# Mutating a minibinder against the acetolactate synthase small subunit

The target was the acetolactate synthase small subunit from Planctomycetota.

Target sequence: MKHTISGLVKNRPGILAQVVGVFKKCDVNIKSVAVSETDSFDASRLTIVVEGQSKEVRNVTERMRTVRDVLDIDDLSRQEFVDRELALVKVDFSPEEFSQLTQTAEVFGAKVLAMGKKTISFEIVGDEDRVDAFISALNPFGIRSLARSGLVALKRGDEV

Starting binder: NKKELKKIRKKFNKKKRKAKRKLLKKLENGDEKDDDKYYEEYEKEHRKIFKEFLKDIKEFLKSQ

Every structure and binding outcome described here was computed, and none was measured in an experiment.

## K20->L

K20->L was a predicted loss for binding. In the binder's first helix, K20 had donated a hydrogen bond to the backbone of target Q79, in an exposed loop. Leucine could only rest against E80. Binder R21 picked up a salt bridge with E80 and binder Y39 reached S77, but these apparently did not make up for the lysine, which was retained.

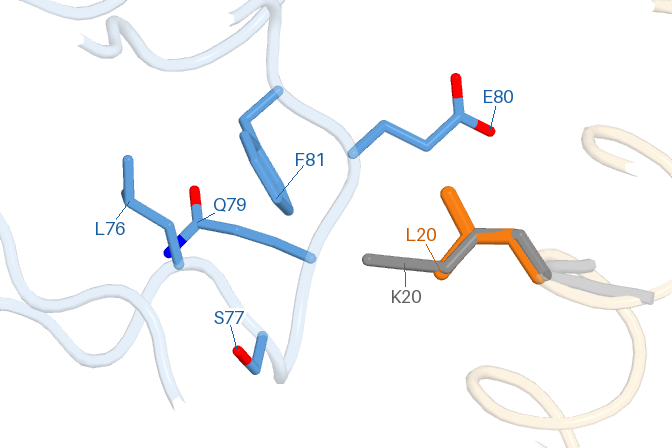
K20->L near target S77, Q79 and E80, with the old side chain gray, the new one orange and target residues blue, as in all close-ups. Each close-up shows one of several predicted models, with close polar atoms joined by dashes; the discussion ignores those that don't recur across predictions.

## Y39->F

Judged against the parent, Y39->F conferred improved binding in the model. The tyrosine, in the second helix, had lain against target M1 and H3. Phenylalanine kept those contacts and added S77, while binder K20 gained a hydrogen bond to the S77 backbone. Removing the hydroxyl may have let the ring settle closer to the target's loop. This variant became the parent.

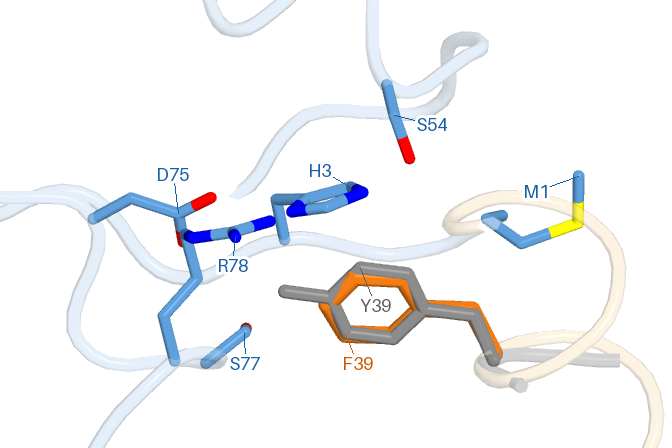
Y39->F among target M1, H3, S77 and R78.

## L5->V

With L5->V applied, predicted binding stayed flat. Near the start of the first helix, leucine and valine both touched target V107, so the shorter hydrophobic side chain seemed sufficient. With nothing gained, L5 stayed.

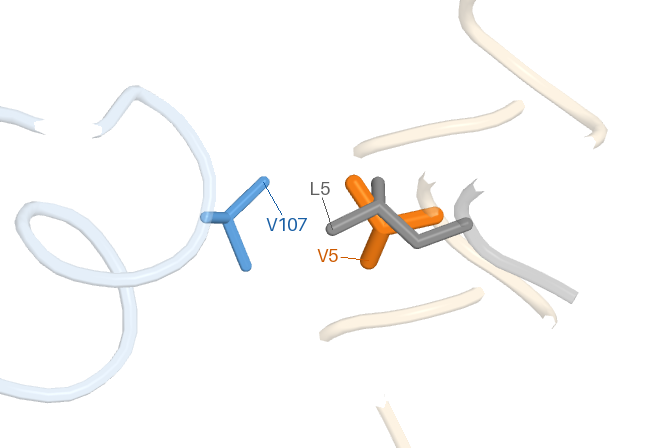
L5->V beside target V107.

## D35->V/I57->W

The D35->V/I57->W variant was predicted to bind far worse. Both positions lay in the second helix. D35 had formed salt bridges with target R58 and R78, whereas valine merely leaned on S54. I57 had sat against target V107 and F108; tryptophan kept F108 and reached T104 and A137 but left V107. Lost charge pairing and an oversized ring were both plausible causes, and the variant could not separate them. It was discarded.

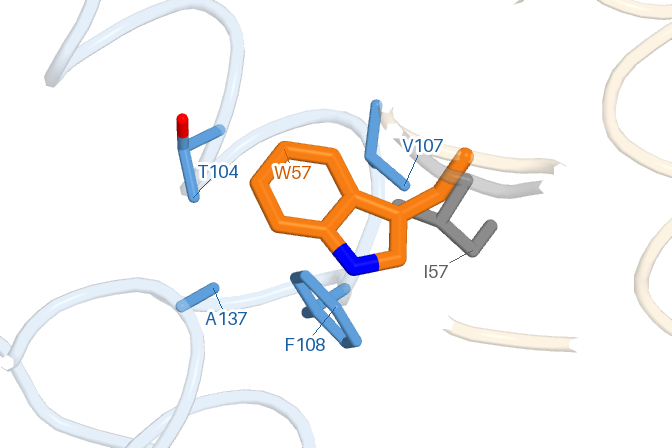
I57->W among target T104, V107, F108 and A137.

## F39->S

F39->S was a computed loss for binding. The phenylalanine had spanned target M1, H3 and S77, but serine reached only M1. It was probably too short to cover that surface or to offer other interactions in exchange, and F39 remained.

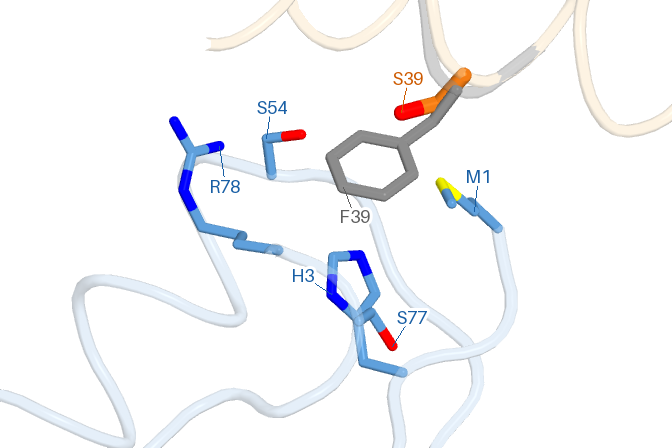
F39->S with target M1, H3 and S77.

## L61->P

Relative to the parent, L61->P conferred diminished predicted binding. Near the end of the second helix, L61 had covered target Q103, T104 and V107, while proline only grazed Q103. Proline also lacks the backbone NH for helical hydrogen bonding, so a disturbed helix may have added to the lost packing. The leucine was kept.

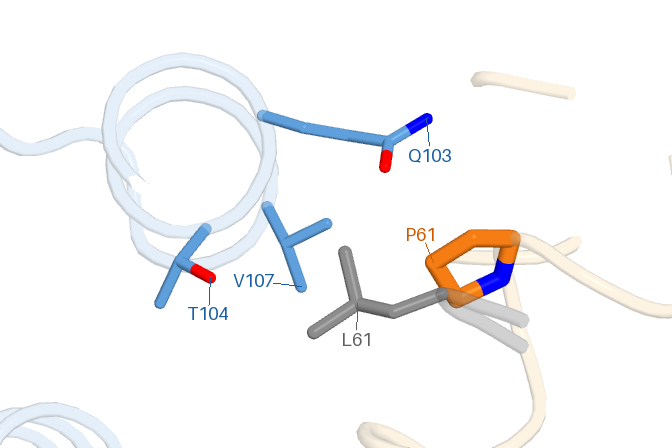
L61->P facing target Q103, T104 and V107.

## R9->W/F53->L

When R9->W/F53->L was applied, modelled binding went up. R9, in the first helix, had hydrogen-bonded to the backbone of target V107 but sat near the like-charged R130. Tryptophan gave up that bond and lay against F108 and R130. In the second helix, F53 had rested on target A133, which leucine hardly reached.

Trading charge repulsion for aromatic packing was an attractive explanation, but neither mutation was tested alone, so the credit belonged to the pair. Both joined F39 in the new parent.

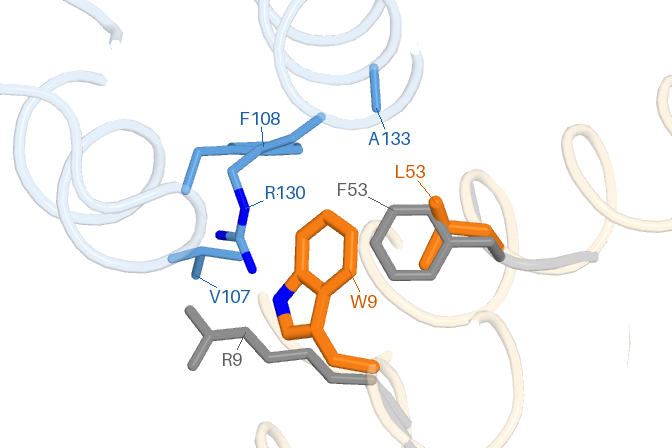
R9->W/F53->L with target V107, F108, R130 and A133.

## K3->E/K10->A

The K3->E/K10->A variant was expected to bind about as well as the parent. Neither first-helix position had a stable contact with the target before or after mutation, which probably explained why removing positive charge here mattered so little. Neither change was carried forward.

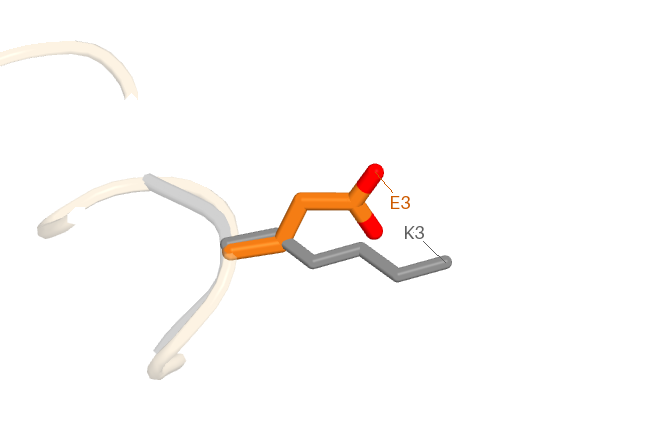
K3->E, with no target residue near enough to draw.

## K3->E

K3->E alone was also binding-neutral in the prediction. Like lysine, glutamate made no lasting contact with the target. This argued against the previous result having hidden two opposing effects, and the parent kept K3.

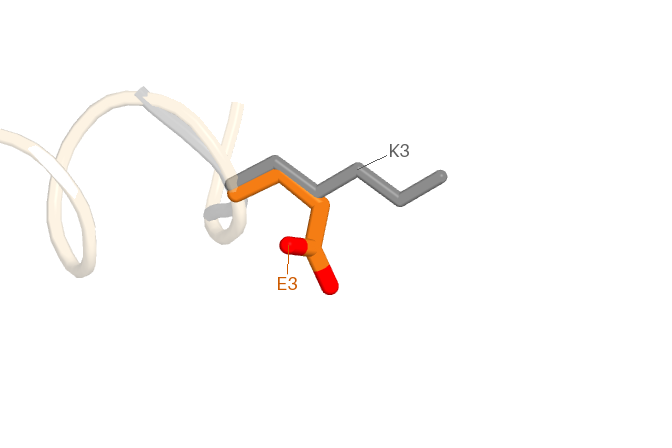
The K3->E site, with no target residue in drawing range.

## K6->D

Compared with the parent, K6->D conferred no appreciable change in computed binding. Position 6 was next to L5 in the first helix, yet neither lysine nor aspartate engaged the target. The charge reversal was tolerated but not adopted.

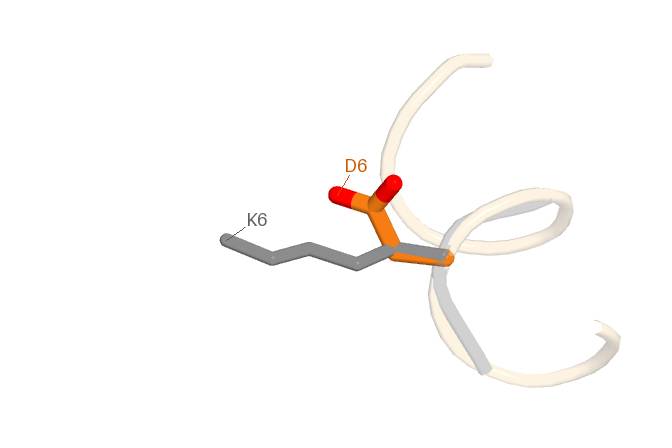
K6->D, without any target residue close enough to show.

## E52->Q/K58->R

With E52->Q/K58->R in place, predicted binding held level. These second-helix mutations removed one charge and conserved another, at positions where neither old nor new side chains made persistent target contacts. The parent was unchanged.

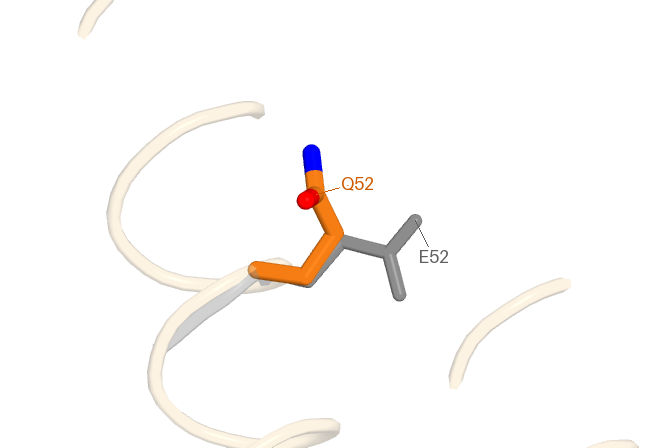
E52->Q, with no target residue close enough to appear.

## L24->M/L27->A

The L24->M/L27->A variant probably bound worse, according to the model. Late in the first helix, L24 had lain along target R78, Q79 and E80, and L27 against R78. Methionine kept Q79 and E80 but lost R78, which alanine scarcely touched.

Binder F39 gained contact with R78, but elsewhere K16 lost its salt bridge to target D127, K20 its hydrogen bond to S77, and I57 its contact with V107. The leucines may together have helped seat the whole binder, and both were retained.

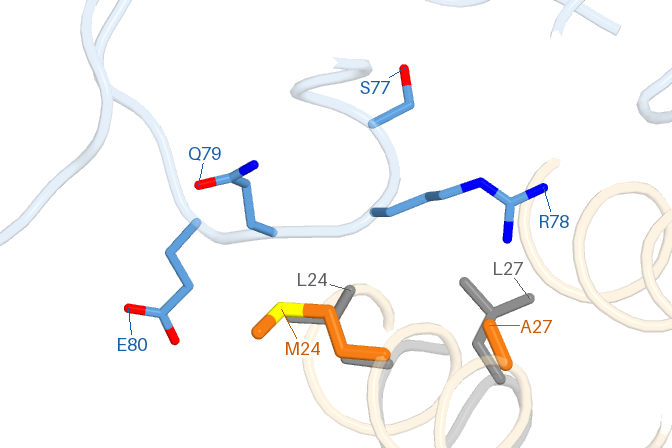
L24->M/L27->A along target S77, R78, Q79 and E80.

## K2->E

K2->E was predicted to be binding-neutral. At the binder's N-terminal end, the lysine had only brushed target E106, and glutamate made no regular contact. Despite the opposite charges, that marginal encounter seemed to have contributed little. K2 stayed.

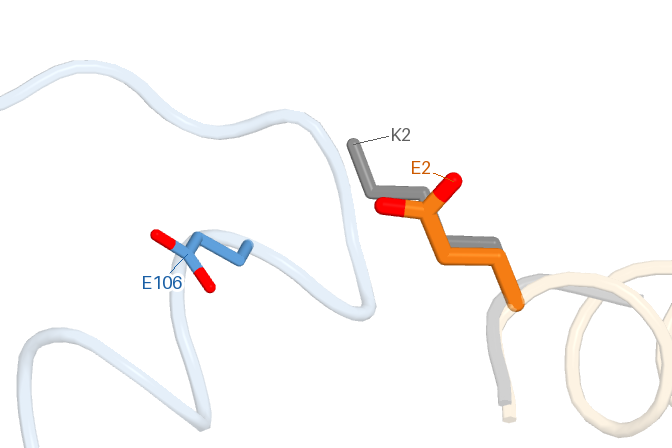
K2->E near target E106.

## F50->R

Against the parent, F50->R conferred weaker modelled binding. F50, midway along the second helix, had lain across target D129, D132 and A133. Arginine formed salt bridges with both aspartates and still packed against D132, but it left A133, and binder L54 lost contact with S136.

An acidic patch might seem to invite arginine, but exposed salt bridges must compete with water, and here they apparently did not repay the lost nonpolar packing. F50 was kept.

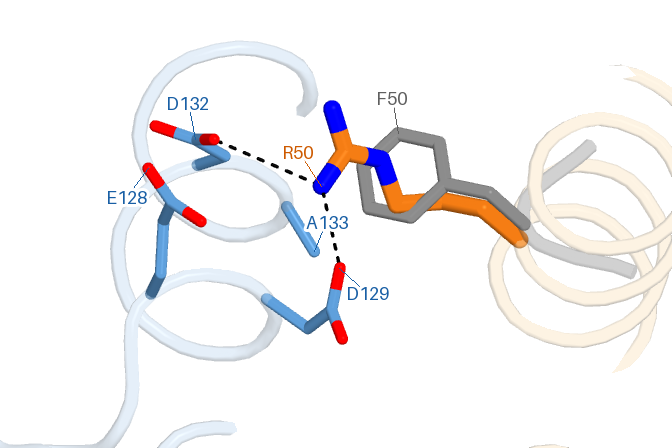
F50->R facing target D129, D132 and A133.

## F39->L/F60->Q

When F39->L/F60->Q was introduced, predicted binding went down. Leucine at 39 held on to target M1 but lost H3 and S77. Near the end of the second helix, F60 had packed against target V107, whereas glutamine found no stable partner, and binder I57 also lost V107. Either mutation could have been responsible, since each removed an aromatic ring from the interface. Neither was kept.

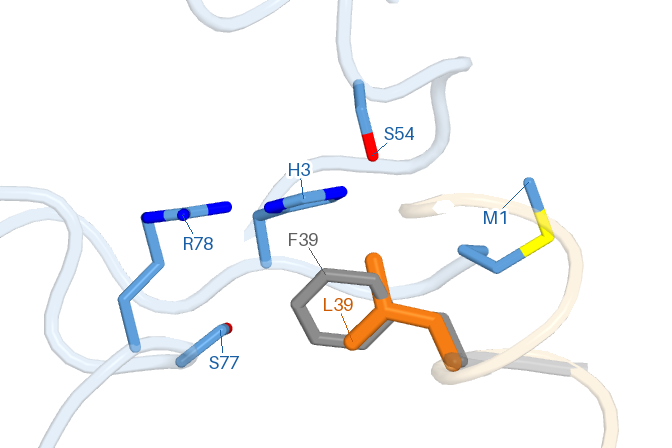
F39->L with target M1, H3 and S77.

## D36->T/L54->Y

The D36->T/L54->Y variant was expected to bind much worse. Early in the second helix, D36 had nestled against target Q53 and S54, hydrogen-bonding to both the backbone and side chain of S54. Threonine lost those bonds and only skimmed M1 and S54. Farther along, L54 had fitted against target A133 and S136, but tyrosine made just glancing contact with S136 and A137.

Binder F39 gained contact with R78, evidently to little avail. A polar anchor and a hydrophobic contact had weakened together, so the blame could not be divided, and the parent stood.

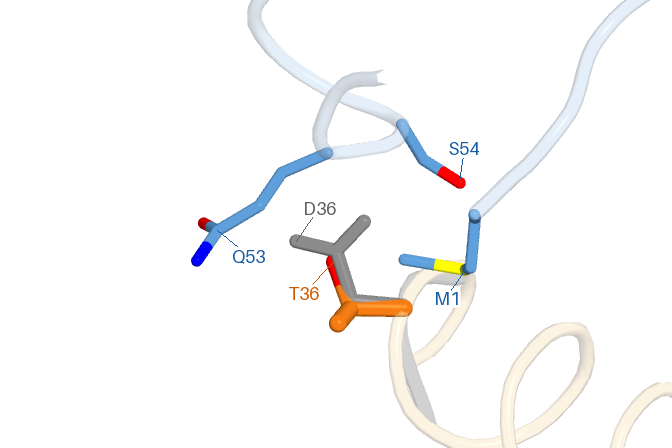
D36->T beside target M1, Q53 and S54.

## F39->D/F50->M

F39->D/F50->M was binding-neutral in the model. Aspartate at 39 lost target H3 and S77 but kept M1, hydrogen-bonded to S54 and formed a salt bridge with R78. Methionine at 50 retained target D129 and A133 while losing D132. Elsewhere, binder Y42 and H46 gained packing against M1 and D129, respectively, while D35 lost its salt bridge to R78 and E43 its hydrogen bond to the target's K2 backbone.

The new polar interactions may have substituted for the ring at 39, in a way serine had not, although the accompanying methionine left that uncertain. The parent kept both phenylalanines.

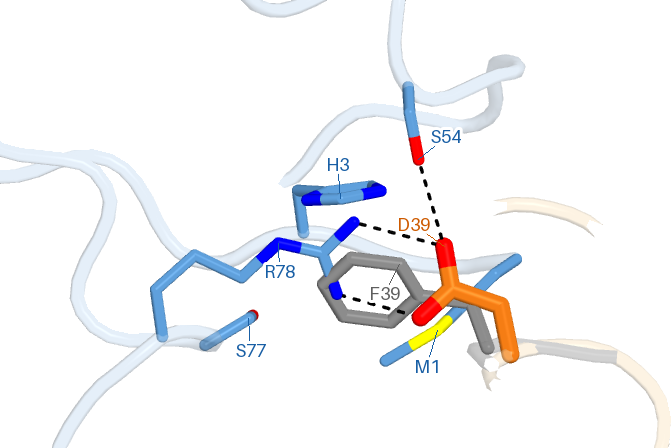
F39->D among target M1, H3, S54, S77 and R78.

## W9->M/E40->W

Measured against the parent's prediction, W9->M/E40->W conferred diminished binding. W9 had packed against target F108 and R130, while methionine only just reached R130. At position 40 in the second helix, tryptophan touched target M1, as glutamate already had. Binder I57 and L61 both lost V107. The result was consistent with a useful role for the ring at 9, though an effect of W40 could not be excluded. The variant was dropped.

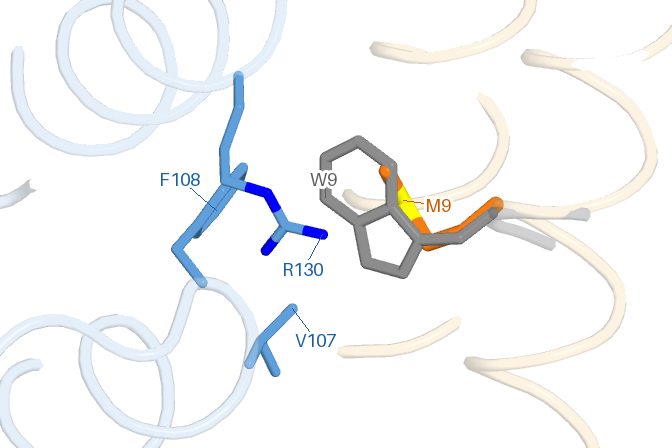
W9->M with target V107, F108 and R130.

## K15->E

With K15->E applied, computed binding stayed flat. Its neighbour in the first helix, K16, paired with target aspartates, but position 15 had no consistent target contact as either lysine or glutamate. The mutation was not retained.

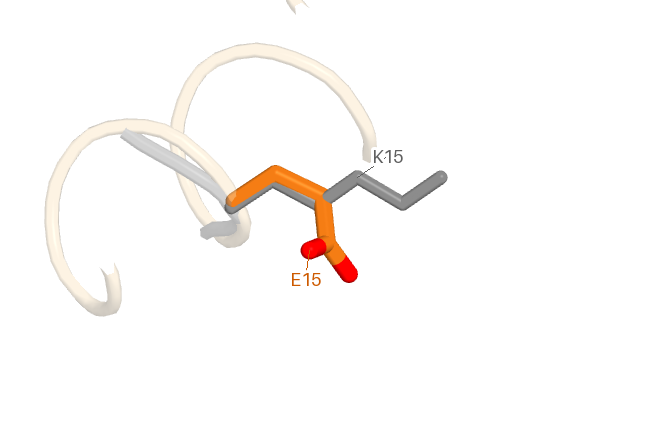
K15->E, with no target residue near enough to be shown.

## The resulting design

The best design overall carried R9->W/Y39->F/F53->L. It was predicted to bind better than the starting binder, and its interface was modelled with confidence.

Final binder: NKKELKKIWKKFNKKKRKAKRKLLKKLENGDEKDDDKYFEEYEKEHRKIFKELLKDIKEFLKSQ

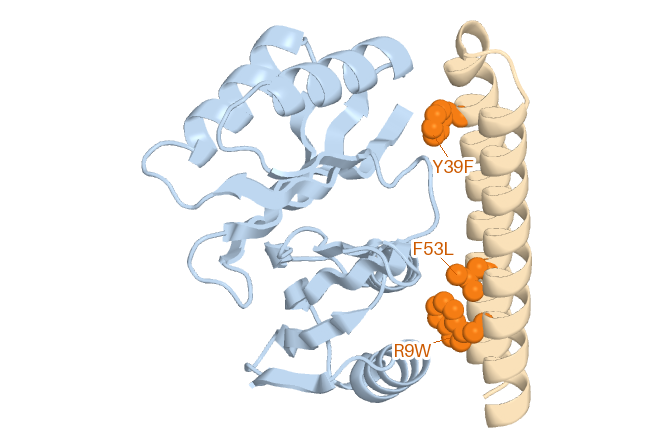
The whole final complex, with the target pale blue, the binder pale orange and the side chains that differ from the start as orange spheres.

## What this target wants from a binder

The predictions favored nonpolar cover over the target's helical surface. Binder L5, I57, F60 and L61 gathered around V107, W9 lay against F108 and R130, and F50 and L54 covered A133 and its neighbours. Valine sufficed at 5. At 50, phenylalanine was preferred to arginine despite the nearby aspartates, and methionine was tolerated alongside D39. Tryptophan at 9 was favored, although only as tested together with L53.

Around the target's N-terminal strand and the S77–E80 loop, the models favored phenylalanine at 39 over tyrosine or serine, with aspartate a possible alternative. They also favored lysine at 20 for backbone hydrogen bonding, and leucines at 24 and 27. Acidic residues suited the adjoining polar surface, where binder E32 and D35 paired with R58, D35 with R78, and D36 with S54. Binder K16 and H46 engaged D129, and E43 the target's K2 backbone, though these and E32 were never mutated.

The predictions argued against proline at 61 and against stripping aromatic contacts without compensation. The largest predicted losses came when an acidic anchor at 35 or 36 was removed and a bulky aromatic was simultaneously placed at 57 or 54. Changes at binder positions 2, 3, 6, 10, 15, 52 and 58, which had little or no contact with the target, left predicted binding about where it was.